Side-chain replacements in a minibinder against a Spirochaetota STAS domain-containing protein

The target was a STAS domain-containing protein from Spirochaetota.

Target sequence: MEYKGEDFYVDFPESGNTVEFNGTIRLRDKSEYQVISDILDKALEMVSPTLILDMKELSYLNSSGINMFSKFIIAAKHKNTCAVEILGSSTISWQQKSLKNLQRIWPEVKIEIQ

Starting binder sequence: QSAEEILEEFFEELEEDLEAMKEFGKELKEYQKEYGDLSKEELMEILKDMAEDMIENLAEFFEELAQ

Modelled complex:
């Protein structure tokens, strides 16, 4: 599954365990974020025991995008069928505080910062 | 691009981010009520941290527009 925009892509090879995020995600409409949310939901259904979200190259994410990820984590927490691990980067500004908010919501989320 | 166009684009992004934060705050409060999860203190910390990241993001966006 794949979603490409002008300055970004989201890629989930269905034979793997990782959703990759790349570039600048600055979407305005909830319907646009719904495409990404659908990829995440599908990955959560298909992957076991651990789904990896690779955000190491997700250089920009607006507040609507952070909201979308938070809603996904809430849903994954309550479904409780798959662990979630996030790969992030210490050089990306939006990841400095907002990733640990996901752990406030679901303490078992693992975050690996490179 | 003129200075006016840069400022207009920046303020449009700022307004969208503020609206997204307001909506997220309402959704977290409804989540707290529905599931009995997240303390008031945790809610406030989530919103505070998101606001700090938003401010930094907007500063970087402005720099990008001005280049």
């Amino acid at each position: 599954m794949e979603y490409k925009g002008e300055d970004f892509y989201v890629d989930f090879p269905e034979s793997g365990n990782t959703v990759e995020f790349n570039g600048t995600i600055r979407l305005r409409d909830k319907s646009e974020y719904q495409v990404i949310s659908d990829i995440l939901d599908k990955a959560l259904e298909m992957v076991s025991p651990t789904l990896i979200l690779d955000m190491k190259e997700l250089s920009y994410l607006n507040s609507s995008g952070i909201n979308m990820f938070s809603k996904f984590i809430i849903a994954a927490k309550h479904k409780n069928t798959c662990a979630v691990e996030i790969l992030g980067s210490s050089t990306i500004s939006w990841q400095q505080k907002s990733l640990k908010n996901l752990q406030r919501i679901w303490p078992e989320v693992k975050i690996e910062i490179q | 691009q003129s200075a006016e166009e840069i400022l207009e684009e920046f303020f449009e992004e700022l307004e969208e981010d503020l609206e997204a934060m307001k909506e997220f705050g309402k959704e977290l409060k409804e989540y707290q009520k529905e599931y009995g999860d997240l303390s008031k203190e945790e809610l406030m910390e989530i919103l505070k941290d998101m606001a700090e990241d938003m401010i930094e993001n907007l500063a970087e966006f402005f720099e990008e527009l001005a280049q």

All structures and outcomes described here were computed, from evaluation of the predicted binding interface, and none was measured.

The first candidate, I46G/F61R, altered the binder's second helix. I46 had rested against target N101 and R104, with a backbone hydrogen bond to N101, and F61 had lain against target R26. With I46G/F61R, predicted binding weakened greatly, and the starting design remained the incumbent. The complex could not be modelled reliably, so no new contacts could be assigned. Glycine removes a hydrophobic side chain and tends to destabilize helices, while arginine at position 61 might repel target R26, but the two effects could not be separated.

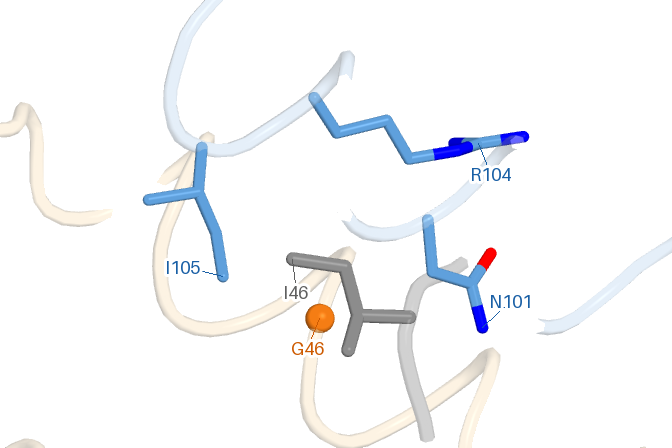
The I46G site with target N101, R104 and I105; in the close-ups, the old side chain is gray, the new one orange and target residues blue. These views use one predicted model apiece and draw its polar contacts as dashes; only those that persist from model to model count as bonds in the text.

The next candidate was D17F, in the first helix. Binder D17 had sat against target S63, hydrogen-bonding to both the serine and its backbone. Under the D17F variant, interaction with the target was predicted to be disfavoured, and the replacement was dropped. F17 still touched S63 but made no hydrogen bonds. Binder E16 gained contacts with target N62 and S64, while binder I46 lost N101 and M50 lost S63. A small hydrogen-bond acceptor probably suits this polar spot better than a bulky ring.

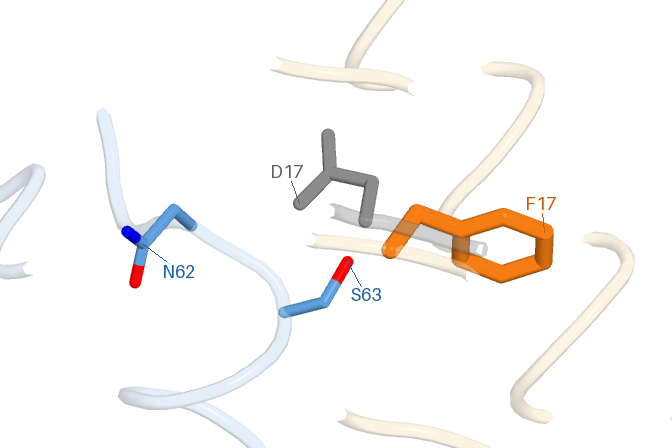
D17F shown with target N62 and S63.

E13D shortened an acidic side chain in the first helix. Binder E13 had lain along target R26 and formed a salt bridge with R28, both in a loop. The E13D variant was predicted to underperform the incumbent in binding and was not kept. D13 formed salt bridges with both arginines but no longer packed against R26, and the hydrogen bonds from binder D17 to the S63 side chain and from I46 to target N101 disappeared. Charge alone seemed insufficient, suggesting that the extra methylene of glutamate helped to seat the helix.

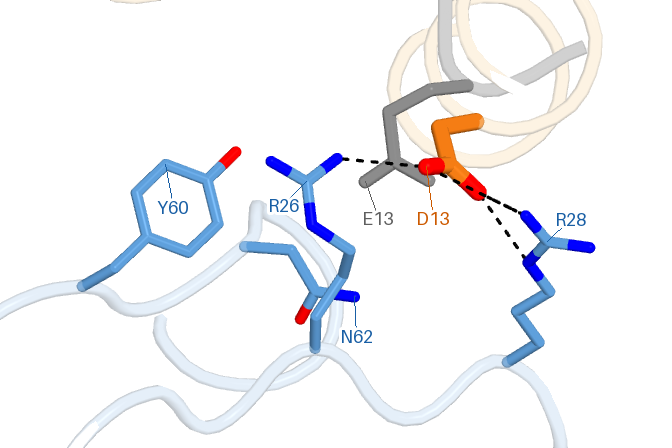
E13D shown with target R26, R28, Y60 and N62.

M50T replaced a second-helix methionine that had leaned on target S63 and I66. With M50T, the modelled complex seemed about as tightly bound as before, and the incumbent stood. T50 gave up those contacts and hydrogen-bonded to target N101. Elsewhere, binder E27 settled against target K71 and D37 gained a hydrogen bond to target H78. The new contacts may have offset the lost packing, implying that this position could accommodate a polar side chain.

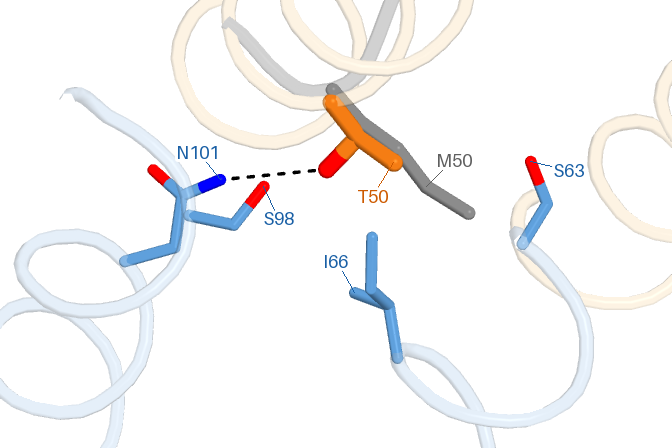
M50T shown with target S63, I66, S98 and N101.

E16H changed a first-helix glutamate that had rested against target R28. With E16H, predicted binding improved greatly, and this candidate became the incumbent. H16 kept the contact with R28 and added a hydrogen bond to target S64. An imidazole ring can lie against an arginine while offering a ring nitrogen to a nearby hydroxyl, which plausibly explained the gain. The glutamate had formed no salt bridge with R28, so its charge may have cost little to give up.

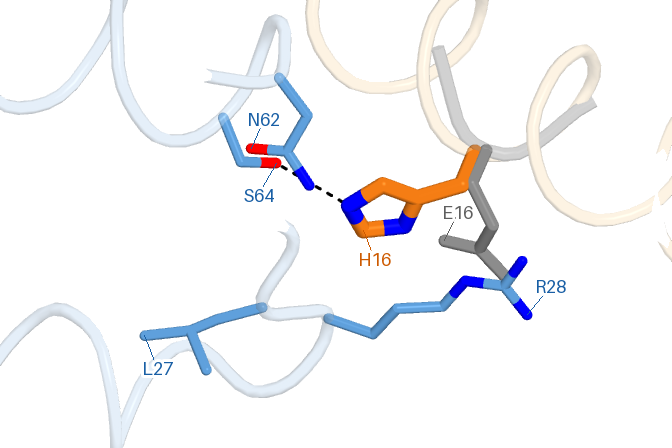
E16H shown with target L27, R28, N62 and S64.

On the E16H background, E13L put a hydrophobic residue in place of the glutamate that contacted target R26 and paired with R28. Under the E13L variant, the computed interaction was strongly disfavoured, and E13 was retained. L13 only grazed the two arginines. The binder also lost the N57 backbone hydrogen bond and the F61 contact with target Y60, along with the salt bridge from its E64 to R26. Leucine cannot pair with a guanidinium group, and the missing charge probably loosened this end of the interface.

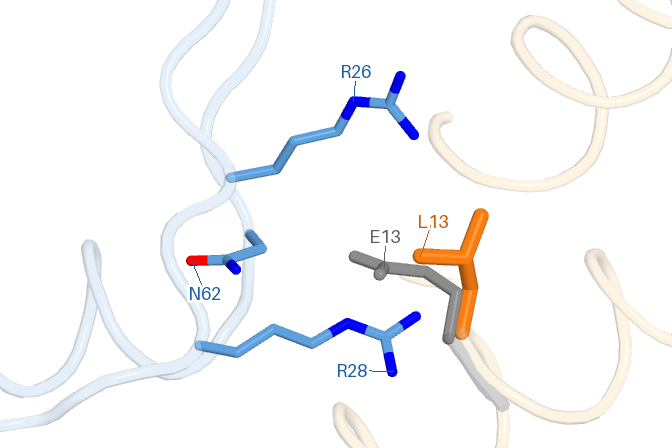
E13L shown with target R26, R28 and N62.

E27N lay further along the first helix, where binder E27 had formed a salt bridge with target K71. The E27N variant's predicted binding fell short of the incumbent's, and it was set aside. N27 made only marginal contact with target N67 and K71. Being both shorter and neutral, asparagine apparently lacked the reach and charge to engage the lysine.

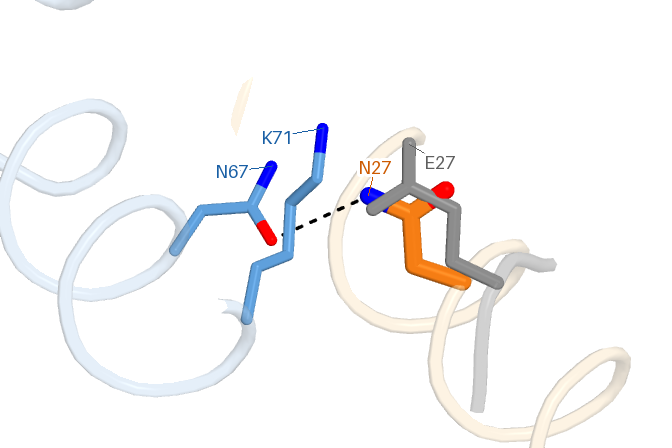
E27N shown with target N67 and K71.

E13D/D53N combined replacements in both helices. Binder E13 had engaged target R26 and R28, while D53 had nestled against target W94 and K97, hydrogen-bonding to the backbone of K97 and S98 and to the S98 side chain. With E13D/D53N, the modelled complex seemed far more loosely bound, and neither replacement was kept. D13 retained only the R28 salt bridge and N53 only the W94 contact. Binder N57 lost its hydrogen bonds to target Y60 and L61, and a few new contacts elsewhere did not compensate. A carboxylate is probably better than an amide at accepting hydrogen bonds from this stretch of backbone, but E13D had been unfavourable alone, so the share due to D53N was unknown.

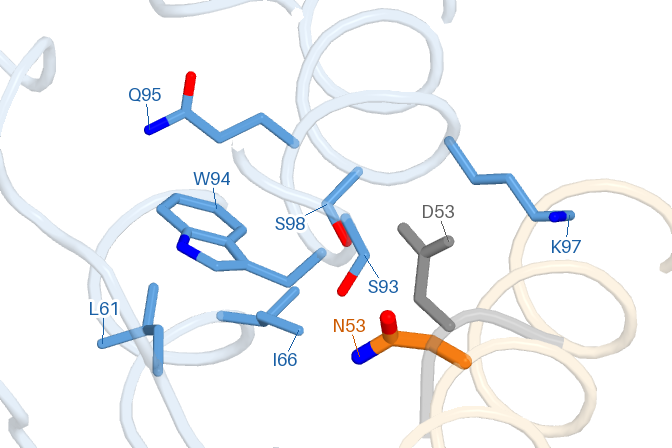
D53N shown with target L61, I66, S93, W94, Q95, K97 and S98.

In E9K/F24W, both replacements fell in the first helix. Binder E9 had only brushed target R28, whereas F24 had covered target N67 and S70. With E9K/F24W, predicted binding held roughly steady, and the incumbent was unchanged. K9 made no persistent contact. W24 kept the contacts of phenylalanine and extended to target K71, while binder M50 lost touch with target I66. There appeared to be room for a larger ring, although the pair brought no net benefit.

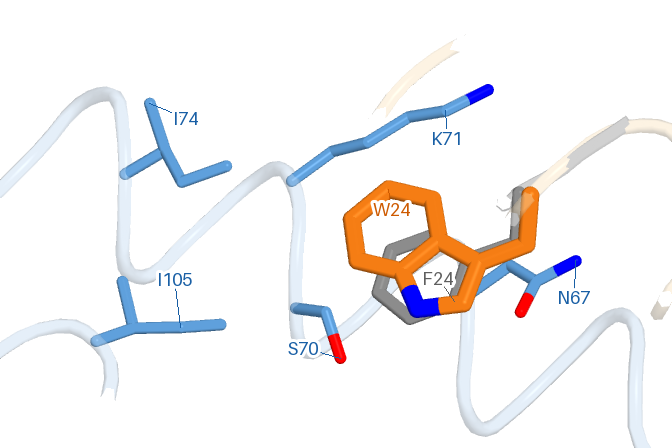
F24W shown with target N67, S70, K71, I74 and I105.

E56N/F61L altered the later part of the second helix. Binder E56 had scarcely reached target S93, and F61 had lain against target R26 and Y60. Under the E56N/F61L variant, the predicted interaction was essentially unaffected, and the pair was not adopted. N56 remained peripheral, and L61 touched Y60 but not R26. Binder E9 and E13 gained salt bridges to R26 as E64 lost its own, and the N57 backbone hydrogen bond to Y60 disappeared. The arginine seemed able to change acidic partners, which may have cushioned the loss of the aromatic ring.

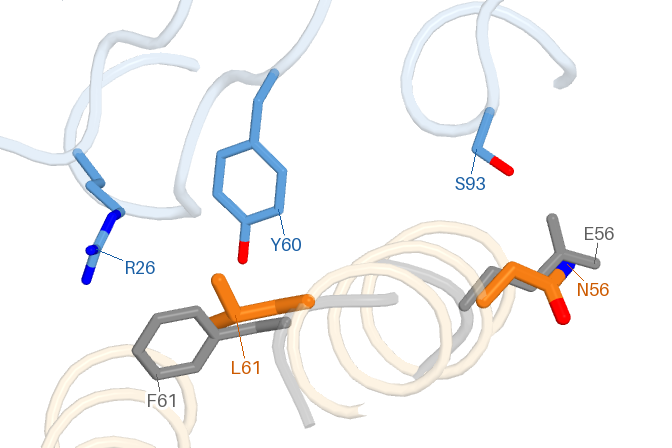
F61L and E56N shown with target R26, Y60 and S93.

A3R/M50Q paired a replacement near the binder's N terminus, where A3 had no regular contact with the target, with one at M50, which had touched target S63 and I66. The A3R/M50Q variant was predicted to outperform the incumbent in binding and succeeded it, carrying E16H forward. R3 likewise had no lasting contact. Q50 stayed against I66 and added a hydrogen bond to target N67. Glutamine resembles methionine in length but ends in an amide, so it could plausibly supply both packing and a polar contact. This made M50Q the likelier contributor, although neither replacement was tested alone.

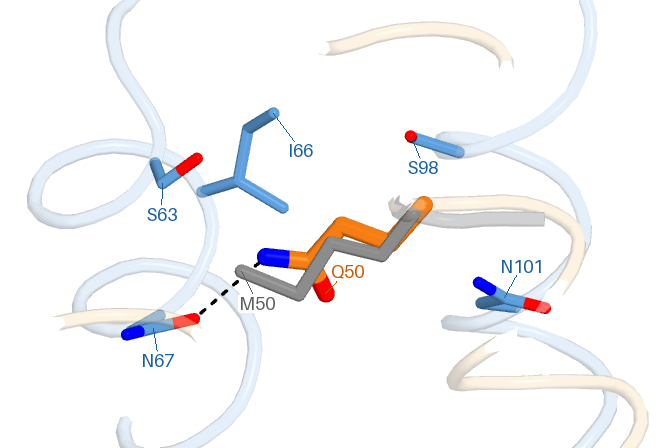
M50Q shown with target S63, I66, N67, S98 and N101.

E13D/E45S was built on this new incumbent, in which binder E13 still engaged target R26 and R28, and E45 only skimmed target N101 and R104. With E13D/E45S, the modelled complex seemed much more loosely bound, and the candidate was discarded. D13 formed salt bridges with both loop arginines without packing against R26, and S45 rested against R104. Binder D17 lost its hydrogen bond to the S63 side chain, Q50 its contact with I66, and N57 its backbone hydrogen bond to Y60. The pattern resembled that of E13D alone, though a contribution from E45S could not be excluded.

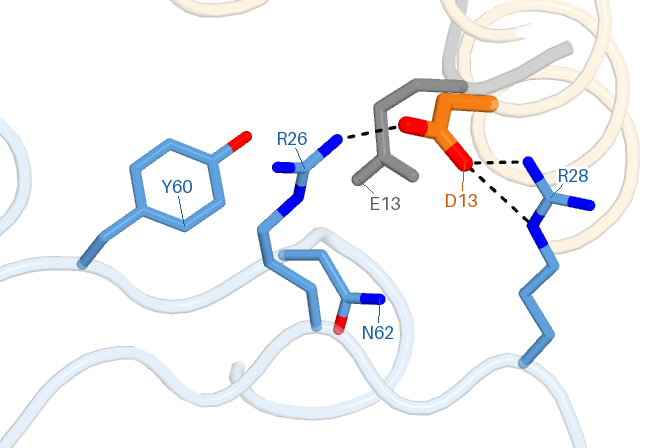
E13D shown with target R26, R28, Y60 and N62.

N57M/L58I changed adjacent residues in the second helix. Binder N57 had lain against target Y60, with its backbone hydrogen-bonded to that residue, and had also bonded to the backbone of target L61. Binder L58 had only grazed Y60. With N57M/L58I, predicted binding weakened sharply, and the incumbent stood. M57 hardly reached Y60, and I58 had no stable contact. In the first helix, E13 lost its packing on R26, H16 its bond to S64 and D17 its bond to the S63 backbone, while new contacts appeared at target K97, N101 and R104. Loss of the asparagine amide may have let the binder shift, although the β-branched isoleucine could also have disturbed the helix.

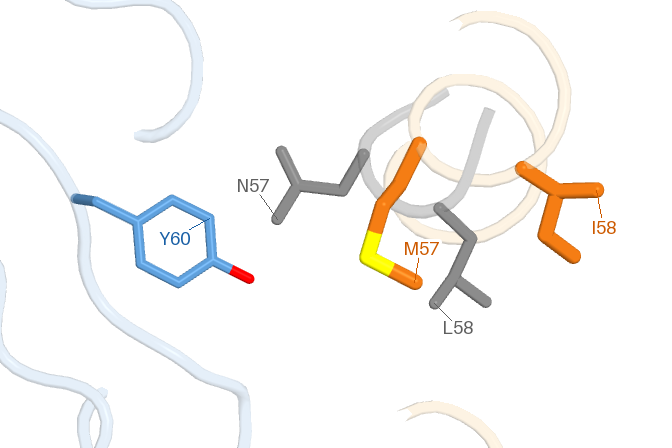
N57M and L58I shown with target Y60, with the previous binder superposed on the new pose.

E13D was then applied alone to the incumbent, again shortening the side chain that lay along target R26 and paired with R28. Under this variant, interaction with the target was predicted to be strongly disfavoured, and E13 stayed. D13 once more traded packing on R26 for a salt bridge to it. Hydrogen bonds were lost from binder D17 to the S63 side chain, from D53 to the K97 backbone and from N57 to Y60, while E45 gained contact with target R104. E13D was thus sufficient for a large predicted loss without E45S, perhaps because the shorter side chain displaced the binder as it reached for the arginines.

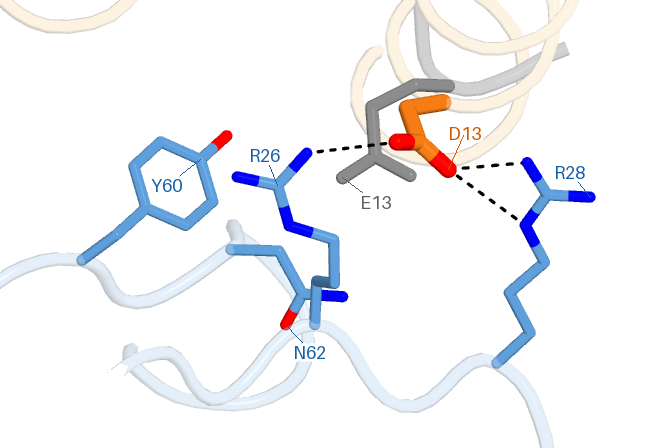
E13D shown with target R26, R28, Y60 and N62.

E13N placed a short, neutral amide at the same position beside target R26 and R28. The E13N variant's predicted binding fell far below the incumbent's, and it was not retained. N13 made only a hydrogen bond to R28. Binder E52 lost its packing on target K97, N57 its backbone hydrogen bond to Y60, and E64 its salt bridge to R26. Together with the aspartate and leucine results, this suggested that the site needed both the length and the charge of glutamate.

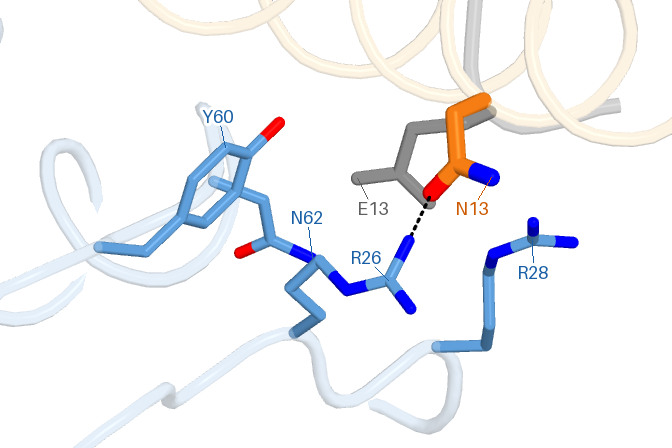
E13N shown with target R26, R28, Y60 and N62.

L18I exchanged isomeric side chains at a first-helix position that had no consistent contact with the target. With L18I, the modelled complex seemed just as tightly bound, and L18 was kept. I18 also stayed clear of the target, as might be expected of a conservative replacement outside the interface.

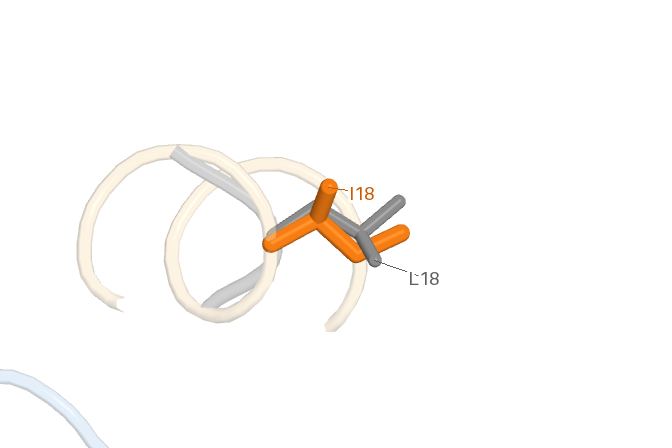
The L18I site, with no target residue near enough to be drawn.

The best design overall was A3R/E16H/M50Q, which was predicted to bind far better than the starting design.

Final binder sequence: QSREEILEEFFEELEHDLEAMKEFGKELKEYQKEYGDLSKEELMEILKDQAEDMIENLAEFFEELAQ

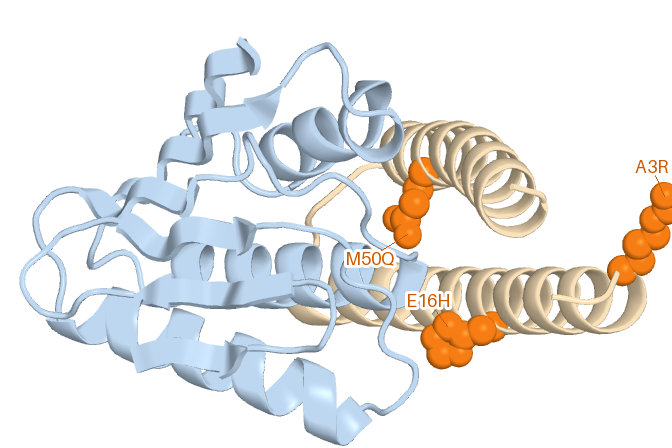
The whole final complex, with the target pale blue, the binder pale orange and the side chains that differ from the start shown as orange spheres.

Overall, the predictions favoured a binder that met this target's basic residues and exposed backbone with polar side chains of matching length. In the first helix, they favoured glutamate at position 13 against target R26 and R28, histidine at 16 between R28 and S64, aspartate at 17 on S63, and glutamate at 27 for K71. In the second helix, the evidence came largely from paired replacements and pointed to glutamine at 50 for target I66 and N67, aspartate at 53 for K97 and S98, and asparagine at 57 for Y60 and L61. Binder position 24 tolerated either large aromatic residue, and position 61 phenylalanine or leucine, while positions 9, 18 and 56 accepted the changes tried. Binder Y31, Y35 and D37 near target K77 and H78, and D49 and E52 near K97 and R104, kept their contacts but were never varied. The predictions argued against shortening or neutralizing E13, replacing E27 with a short amide, putting a bulky ring at 17, and the combinations I46G/F61R and N57M/L58I.